# Tuning a minibinder against a DUF2239 family protein

The target is a bacterial DUF2239 family protein.

Target sequence: MAWLDTPCTAFEGGQCIASGALNDVAPRAKAAVDLAASSTAPLPVLVFSDASSETIELDWRGTPEVFSNRLVQLAAALDAVAVPDTSASDDWADTASTDAEVPRGPGRPKLGVVAREVTLLPRHWEWLAGQPGGASVALRKLVEVARRDSVQKDRVRRCSAAGYKFMATMAGHEPAFEEASRALFAGDRAGFEARIAGWPIDVQTHLKKILADAFQA

Starting minibinder: DDEDEADEELLRAQRDWLEDAARLIARLIRILIDGENFSANQLRQLLHFADRFRRESAWFRRFLRELIAR

This is the structural model for those sequences.
């Protein structure tokens, strides 16, 4: 994924001023920064990655054209050193075990399972042998369930971490911040929503968006 | 168990935020020291994160005291 395609959201103080791909958000954030230069009480403009809530730091100096040229040069540099996103290919990486292809007879064998030797305790083998379909079927089902649960737990952790980072930056002064933080990591949606209800509406809306998967654990 | 795991995840999130904020603050200070022109928004970002760093580290210290008291 190109860096300028990064989903992000820009805030001026507590108000969302743009959301979408960085290429679309950055010029609008730059306009807000420039307009704030003539304000008597300007607020910081912050741009957050939607996935992680890390602040996207931009060099706001100069005209919009100078800013845009600098942004394009930074994107080219970052894209040139980027490693392909392997986190989105976790499922692909799990199927990569088939890259050790076994020689085949005439025509193509059906690829579905690969034999490997494993060592388990005797009580584990006894239990597996007693399962419907035998040990191999039971192991495959158990591994698939564990893999799916691990992917889900990782998704919850990432969303919760992103939610915390955003609210620590944007709402750390709010009286309910500590209780909201505890509710977030406890998986308590109702408690969390109750505690953020007094926060700026755009902050609440963004939290609902980035935390969509955080309370399904 | 589940409460211990939630406490550990909260503590990890607090640490990660403090580390990220400290890196940002250090970068912004280096820009100032190097004598380069900087935008007013970068200075406002510095003030914003310095204030939040103070608040979050105070809460982090209280959270640690609660864990020690267990």
């Amino acid at each position: 994924m190109a860096w300028l395609d990064t989903p992000c959201t820009a805030f001026e103080g507590g108000q969302c001023i743009a959301s979408g791909a960085l290429n679309d958000v950055a010029p609008r954030a730059k306009a807000a920064v420039d307009l704030a230069a003539s304000s008597t009480a300007p607020l910081p403009v912050l741009v957050f990655s939607d996935a992680s809530s890390e602040t996207i730091e931009l060099d706001w100096r100069g005209t919009p054209e100078v800013f845009s040229n600098r942004l394009v040069q930074l994107a080219a540099a970052l894209d040139a050193v980027a490693v392909p996103d392997t986190s989105a290919s976790d499922d692909w990486a799990d199927t990569a075990s088939t890259d050790a292809e076994v020689p085949r007879g005439p025509g193509r064998p059906k690829l579905g399972v690969v034999a490997r030797e494993v060592t388990l305790l005797p009580r584990h083998w006894e239990w597996l042998a007693g399962q419907p379909g035998g040990a191999s079927v039971a192991l495959r089902k158990l591994v698939e369930v564990a893999r799916r649960d691990s992917v889900q737990k990782d998704r919850v952790r990432r969303c919760s971490a992103a939610g915390y980072k955003f609210m620590a930056t944007m709402a750390g002064h709010e009286p309910a911040f500590e209780e909201a933080s505890r509710a977030l990591f406890a998986g308590d949606r109702a408690g969390f929503e109750a505690r953020i209800a007094g926060w700026p509406i755009d902050v609440q809306t963004h939290l609902k968006k980035i935390l969509a998967d955080a309370f399904q654990a | 168990d589940d409460e211990d795991e939630a406490d550990e995840e909260l503590l990890r999130a607090q640490r990660d935020w403090l580390e990220d904020a400290a890196r940002l603050i250090a970068r912004l200070i280096r820009i100032l020291i190097d004598g380069e022109n900087f935008s007013a928004n970068q200075l406002r970002q510095l003030l914003h994160f310095a204030d939040r760093f103070r608040r979050e580290s105070a809460w982090f210290r209280r959270f640690l005291r609660e864990l020690i008291a267990r």

Every structure and outcome here comes from a computed assessment of the interface, not from measurement.

## Trial 1: L10M + W17S

On the binder's first helix, Leu10 touches the target's Tyr164 and Phe185, while Trp17 lies against its Lys165 and Ala168 and hydrogen-bonds to Thr169. What do L10M + W17S do?

The pair is predicted to boost binding and becomes the template, the best design so far. Met10 reaches the target's Ser181, Arg182 and Phe185, and Ser17 meets Tyr164. Flexible methionine and reduced bulk may help the helix settle.

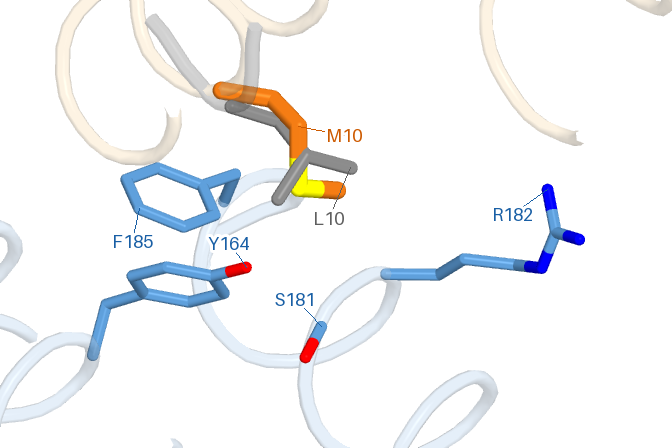
L10M beside the target's Tyr164, Ser181, Arg182 and Phe185, with the old side chain gray, the new one orange and target residues blue. Only one of the repeated predictions is pictured each time, with dashes for its possible hydrogen bonds; a bond that most other predictions lack is treated as absent in the text.

## Trial 2: M10N + R52E

Met10 rests on the target's Ser181, Arg182 and Phe185. Arg52, on the binder's second helix, contacts the target's Ala168 and hydrogen-bonds to Thr169. How do M10N + R52E fare?

The variant ranks far lower, with no reliable placement on the target. Lost nonpolar packing, the charge reversal or both could be responsible.

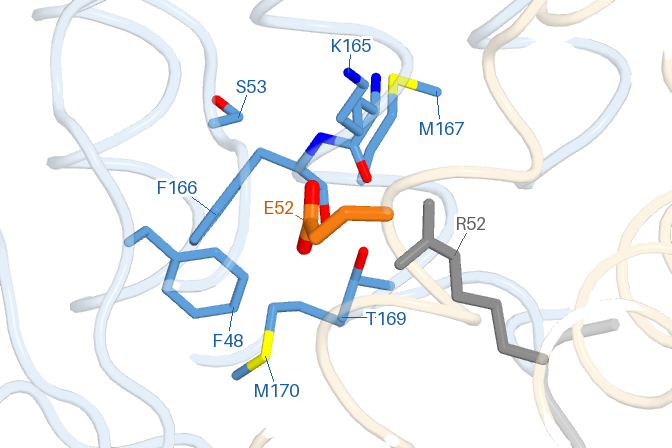
R52E, overlaid on the template's pose, near the target's Lys165 and Thr169.

## Trial 3: R23H + E36K

The binder's Arg23 has no lasting target contact, while Glu36, in its loop, forms a salt bridge with the target's Arg61. What follows from R23H + E36K?

They are expected to reduce affinity. Neither new residue holds a contact. Lysine cannot pair with arginine, so the broken bridge is a plausible cause.

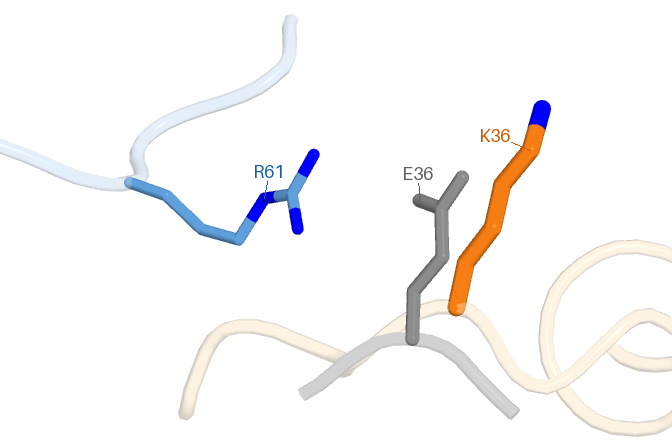
E36K and the target's Arg61.

## Trial 4: E9Y + R62S

Two binder salt bridges are involved: Glu9, which also touches the target's Phe185, pairs with its Arg157, and Arg62 pairs with its Glu178. What is the effect of E9Y + R62S?

By the model, this variant is much less likely to bind. Tyr9 keeps only a contact with the target's Arg157, and Ser62 makes no stable one. Ring packing apparently cannot replace two charge pairs.

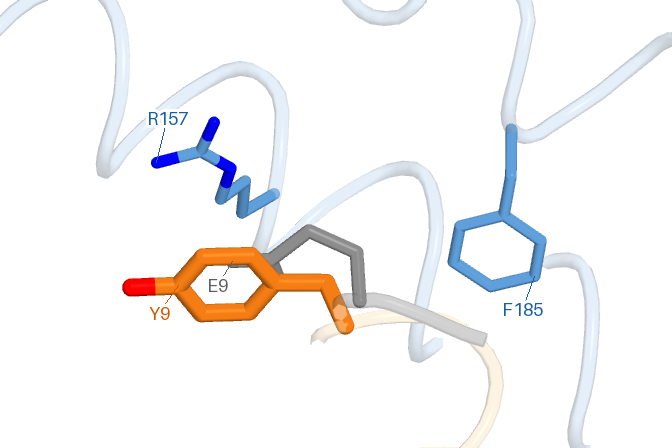
E9Y with the target's Arg157 and Phe185.

## Trial 5: R62Y + E66R

Near the binder's C terminus, Arg62 pairs with the target's Glu178, and Glu66 with its Arg182. Where do R62Y + E66R rank?

They rank far lower, and no dependable pose emerges. Tyrosine removes one charge partner while Arg66 would face another arginine, which probably spoils the electrostatic match.

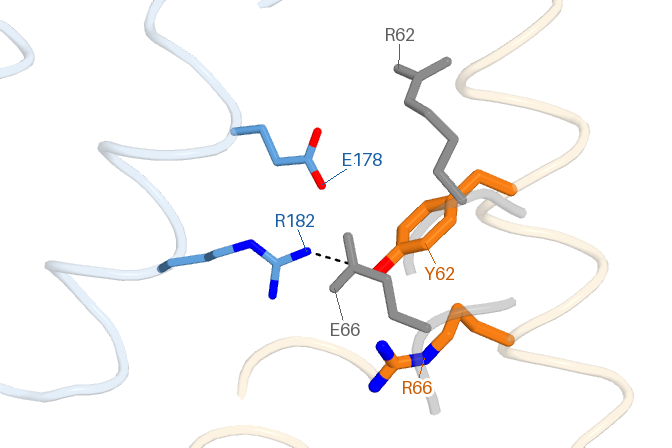
R62Y + E66R with the target's Glu178 and Arg182.

## Trial 6: L24I + R44L

The binder's Leu24 touches the target's Thr55 and Glu57, and its Arg44 lies on the target's Pro42 and Pro44, all loop residues. How do L24I + R44L affect binding?

They are expected to enhance affinity, and both enter the template. Ile24 only grazes its partners, while Leu44 keeps both prolines and the binder's Phe49 gains the target's Thr169. Leucine plausibly suits the nonpolar proline rings better than arginine does, though either substitution could contribute.

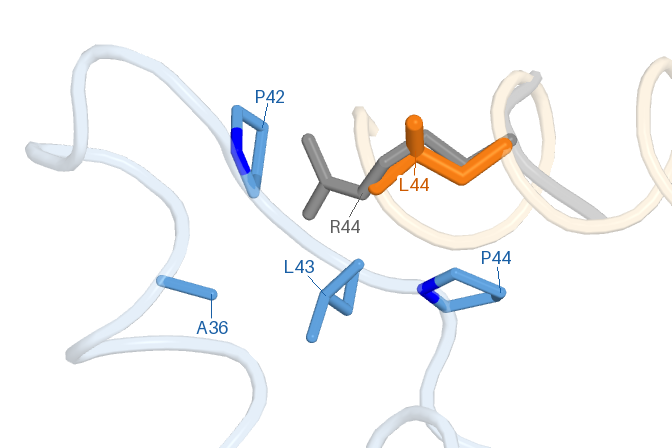
R44L beside the target's Pro42, Leu43 and Pro44.

## Trial 7: I24L + L44D

Ile24 brushes the target's Thr55 and Glu57, and Leu44 covers its Pro42 and Pro44. What happens with I24L + L44D?

The variant is predicted to diminish binding. Leu24 rests against the target's Glu57, but Asp44 scarcely reaches Pro42 and loses Pro44. A short, charged side chain seems a poor cover for prolines.

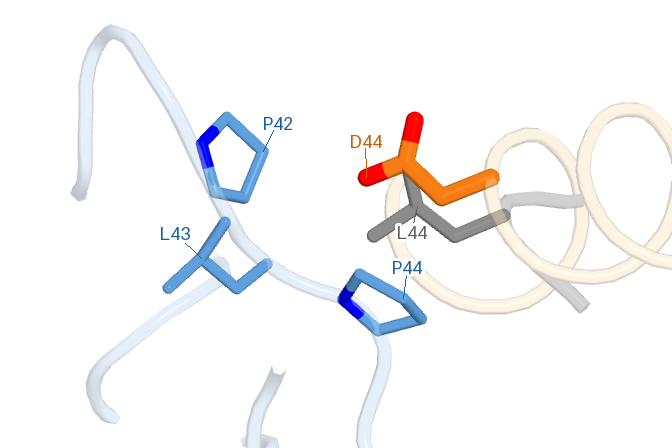
L44D near the target's Pro42, Leu43 and Pro44.

## Trial 8: A6M + A13E

On the binder's first helix, Ala6 skims the target's Phe185, and Ala13 sits against its Tyr164 and Phe185. What comes of A6M + A13E?

The design is far less likely to bind, by the model, and its position becomes uncertain. Glutamate may bring unwanted bulk and charge to the aromatic patch, though Met6 could also interfere.

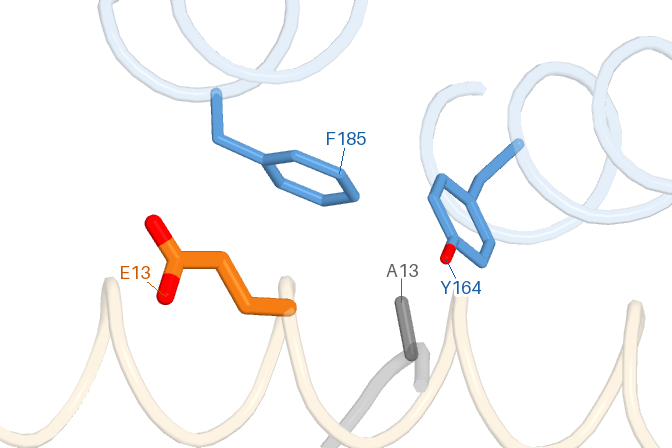
A13E, overlaid on the template's pose, with the target's Tyr164 and Phe185.

## Trial 9: A13V + R52H

Ala13 meets the target's Tyr164 and Phe185, while Arg52 lies along its Ala168 and hydrogen-bonds to Thr169. How do A13V + R52H compare with the template?

They rank much lower, and the binder shifts. Val13 adds the target's Ala161, but His52 hardly touches Ala168 and loses Thr169. Branched valine may displace the helix, or histidine may fail to replace arginine's bonding.

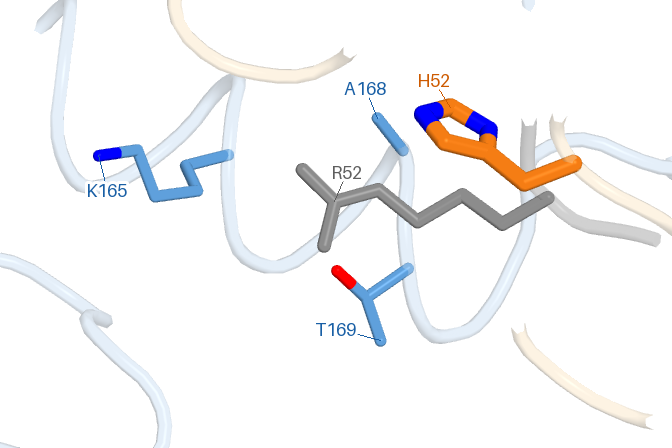
R52H with the target's Lys165, Ala168 and Thr169.

## Trial 10: M10E + H48A

Met10 contacts the target's Ser181, Arg182 and Phe185. The binder's His48 touches the target's Pro44 and Thr169, bonding to the latter's backbone. What do M10E + H48A yield?

A large reduction in affinity is expected, with no trustworthy pose. Alanine cannot make that hydrogen bond, and glutamate may suit the target's Phe185 poorly despite the nearby arginine.

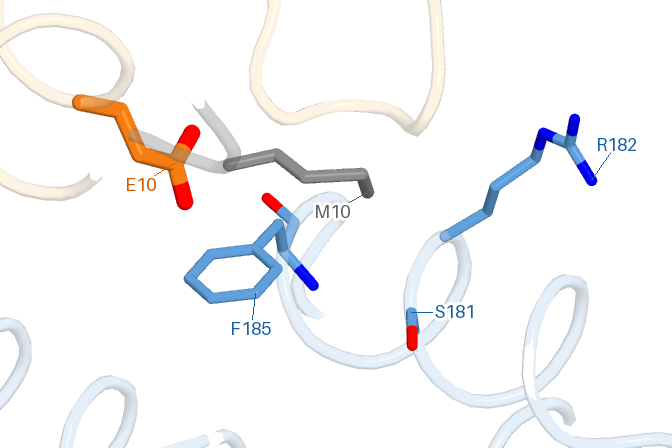
M10E, overlaid on the template's pose, beside the target's Ser181, Arg182 and Phe185.

## Trial 11: D20S + W59F

The binder's Asp20 leans on the target's Lys165. Its Trp59 hydrogen-bonds to the target's Tyr164 and also touches Phe177, Glu178 and Arg182. What changes with D20S + W59F?

This variant ranks higher and becomes the template. Ser20 keeps the target's Lys165 and hydrogen-bonds to Glu54, which also gains a salt bridge from the binder's Arg23. Phe59 fits against the target's Phe177, Glu178 and Ser181. Removing an acid near Glu54 may help, as may the smaller ring.

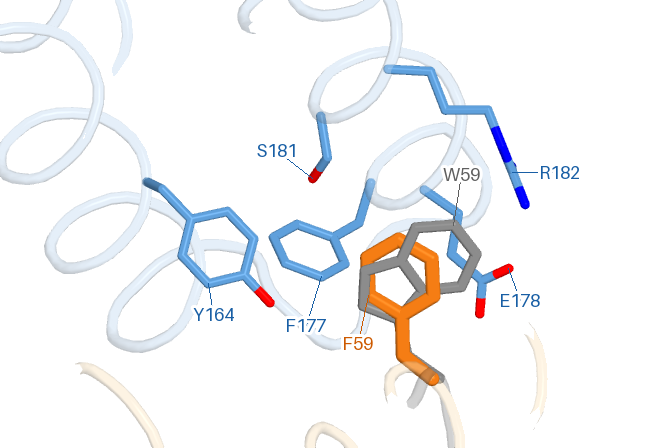
W59F among the target's Tyr164, Phe177, Glu178, Ser181 and Arg182.

## Trial 12: Q42D + R52K

The binder's Gln42 lightly touches the target's Leu58 and Trp60, and Arg52 contacts its Ala168 and hydrogen-bonds to Thr169. How do Q42D + R52K perform?

They are predicted to diminish binding sharply. Asp42 stays marginal, while Lys52 keeps the packing without the hydrogen bond. That loss may matter, as may an acid beside nonpolar residues.

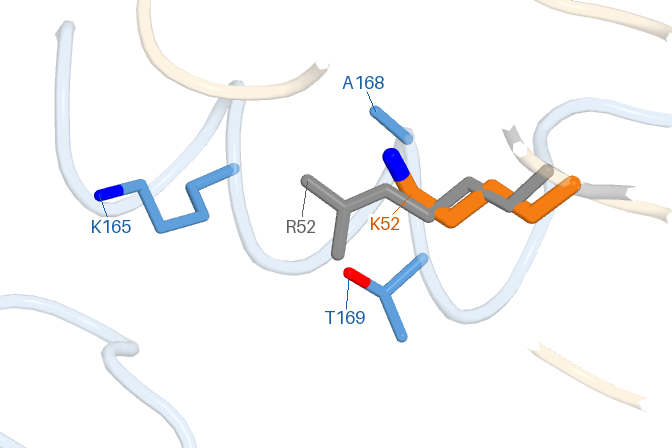
R52K beside the target's Lys165, Ala168 and Thr169.

## Trial 13: Q42D + A58D

Gln42 grazes the target's Leu58 and Trp60, whereas the binder's Ala58 has no consistent partner. What results from Q42D + A58D?

The variant ranks lower. Both aspartates make much the same contacts as before, so these offer little explanation. Aspartate is a poor helix former and might destabilize the second helix.

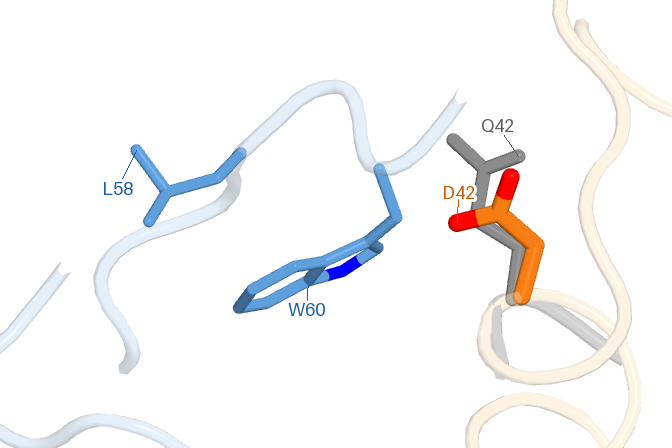
Q42D near the target's Leu58 and Trp60.

## Trial 14: S39T + E56G

Ser39, in the binder's loop, brushes the target's Trp60 and Arg61. Glu56, in the second helix, rests on the target's Ala168. What do S39T + E56G bring?

They are expected to reduce affinity greatly. Thr39 settles against the target's Arg61, but Gly56 loses Ala168 and only skims Gly172. Glycine may loosen the helix, and the binder's Gln45, His48 and Phe49 each lose a contact too.

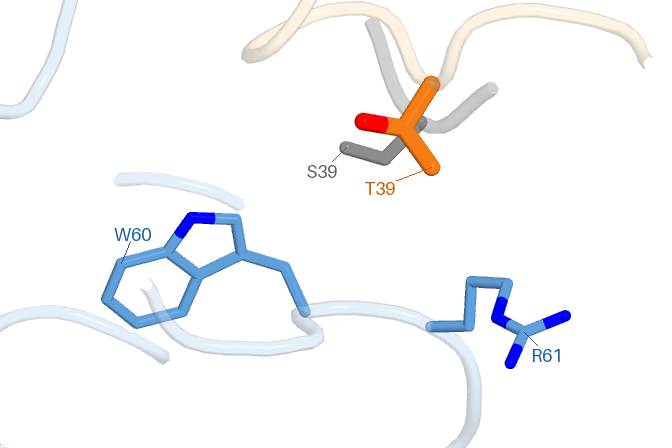
S39T with the target's Trp60 and Arg61.

## Trial 15: E9A + R52K

Glu9 now lies against the target's Arg157 and Phe185, while Arg52 holds its Ala168 and Thr169. How does the model judge E9A + R52K?

It finds the variant far less likely to bind and cannot place it with confidence. Alanine lacks glutamate's reach and its charge beside the target's Arg157, a possible cause, although Lys52 may share the blame.

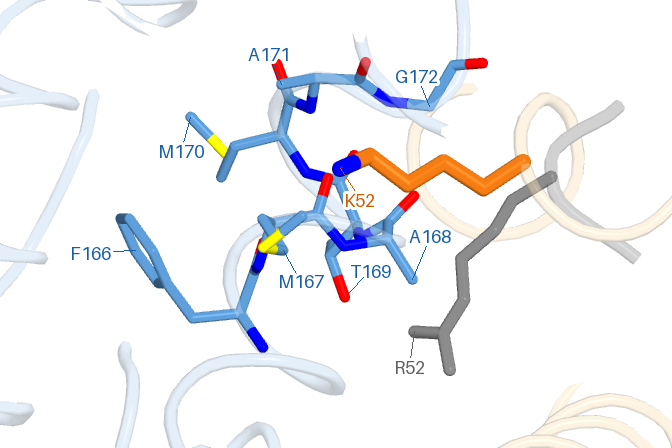
R52K, overlaid on the template's pose, near the target's Ala168, Thr169 and Gly172.

## Trial 16: Q45V + R52N

The binder's Gln45 hydrogen-bonds to the backbone of the target's Val45 and touches Leu46, both in a strand. Arg52 engages the target's Ala168 and Thr169. What is the outcome of Q45V + R52N?

The pair is predicted to diminish binding. The binder's new valine keeps Leu46 but loses the hydrogen bond. Asn52 bonds to the backbone of the target's Ala168, Thr169, Gly172 and His173, which apparently cannot offset the lost strand bond and arginine packing.

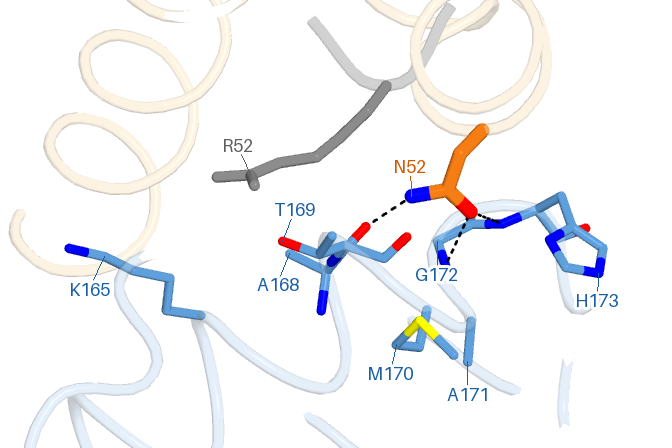
R52N with the target's Ala168, Thr169, Gly172 and His173.

## Trial 17: A40R + R52K

The binder's Ala40 has no persistent contact, and Arg52 lies on the target's Ala168 and bonds to Thr169. Where do A40R + R52K leave the design?

It ranks about the same, so the template stays. Arg40 bonds to the backbone of the target's Ala37 and Ser39 and touches Pro42. Lys52 keeps both the packing and the hydrogen bond. Either lysine is adequate here or Arg40 compensates for it.

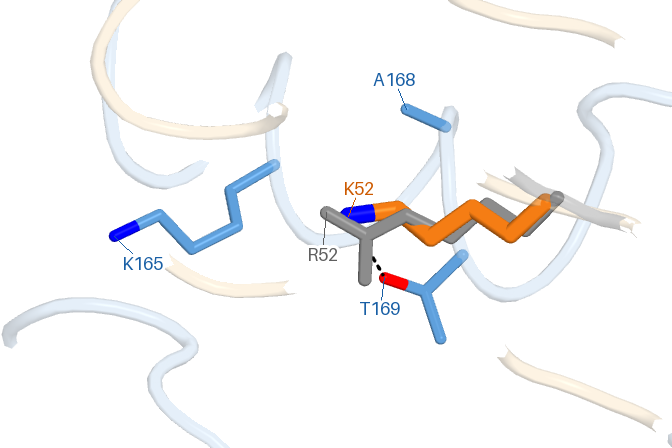
R52K alongside the target's Lys165, Ala168 and Thr169.

## Trial 18: S17N + E66K

Ser17 touches the target's Tyr164, and Glu66 forms a salt bridge with its Arg182. What do S17N + E66K do to the ranking?

The design ranks lower. Asn17 adds a contact with the target's Lys165, but Lys66 puts a positive charge beside Arg182. Repulsion is a likely factor, consistent with trial 5.

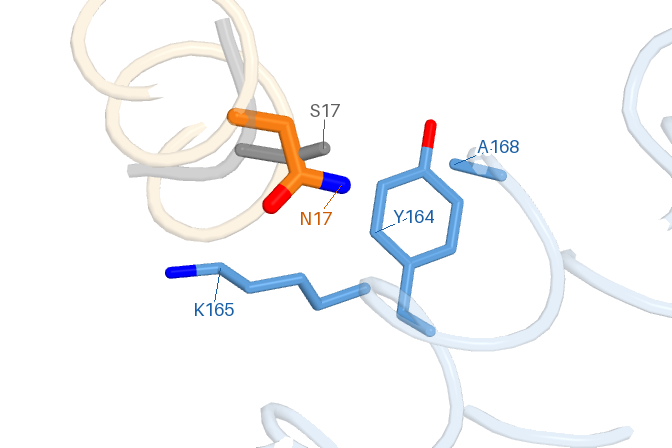
S17N near the target's Tyr164, Lys165 and Ala168.

## The best design

The template from trial 11 carries L10M + W17S + D20S + L24I + R44L + W59F. It ranks far higher than the start, and its interface is predicted with confidence.

Final sequence: DDEDEADEEMLRAQRDSLESAARIIARLIRILIDGENFSANQLLQLLHFADRFRRESAFFRRFLRELIAR

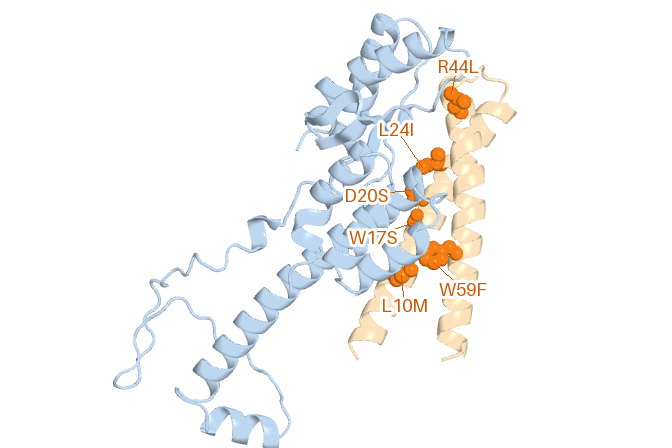
The whole final complex, with the target pale blue, the binder pale orange and side chains that differ from the start as orange spheres.

## What this target wants

Because substitutions come in pairs, each single-position preference is an inference. The predictions favor methionine at binder position 10 and a small alanine at 13 against the target's Tyr164 and Phe185 patch, with serine at 17 and 20. They also favor Phe59 against the target's Phe177 and Leu44 over its prolines.

Around this packing, the predictions favor hydrogen bonds from the binder's Asn41 and Gln45 to the backbone of the target's Val45, and from His48 and Arg52 to its Thr169. Lysine at 52 holds level only alongside Arg40. Charges are best kept complementary: the binder's Glu9, Glu36, Arg62 and Glu66 with the target's Arg157, Arg61, Glu178 and Arg182, respectively.

The predictions argue against reversing or removing those charges, putting acids on nonpolar patches, enlarging Ala13, and introducing glycine or aspartate into the second helix.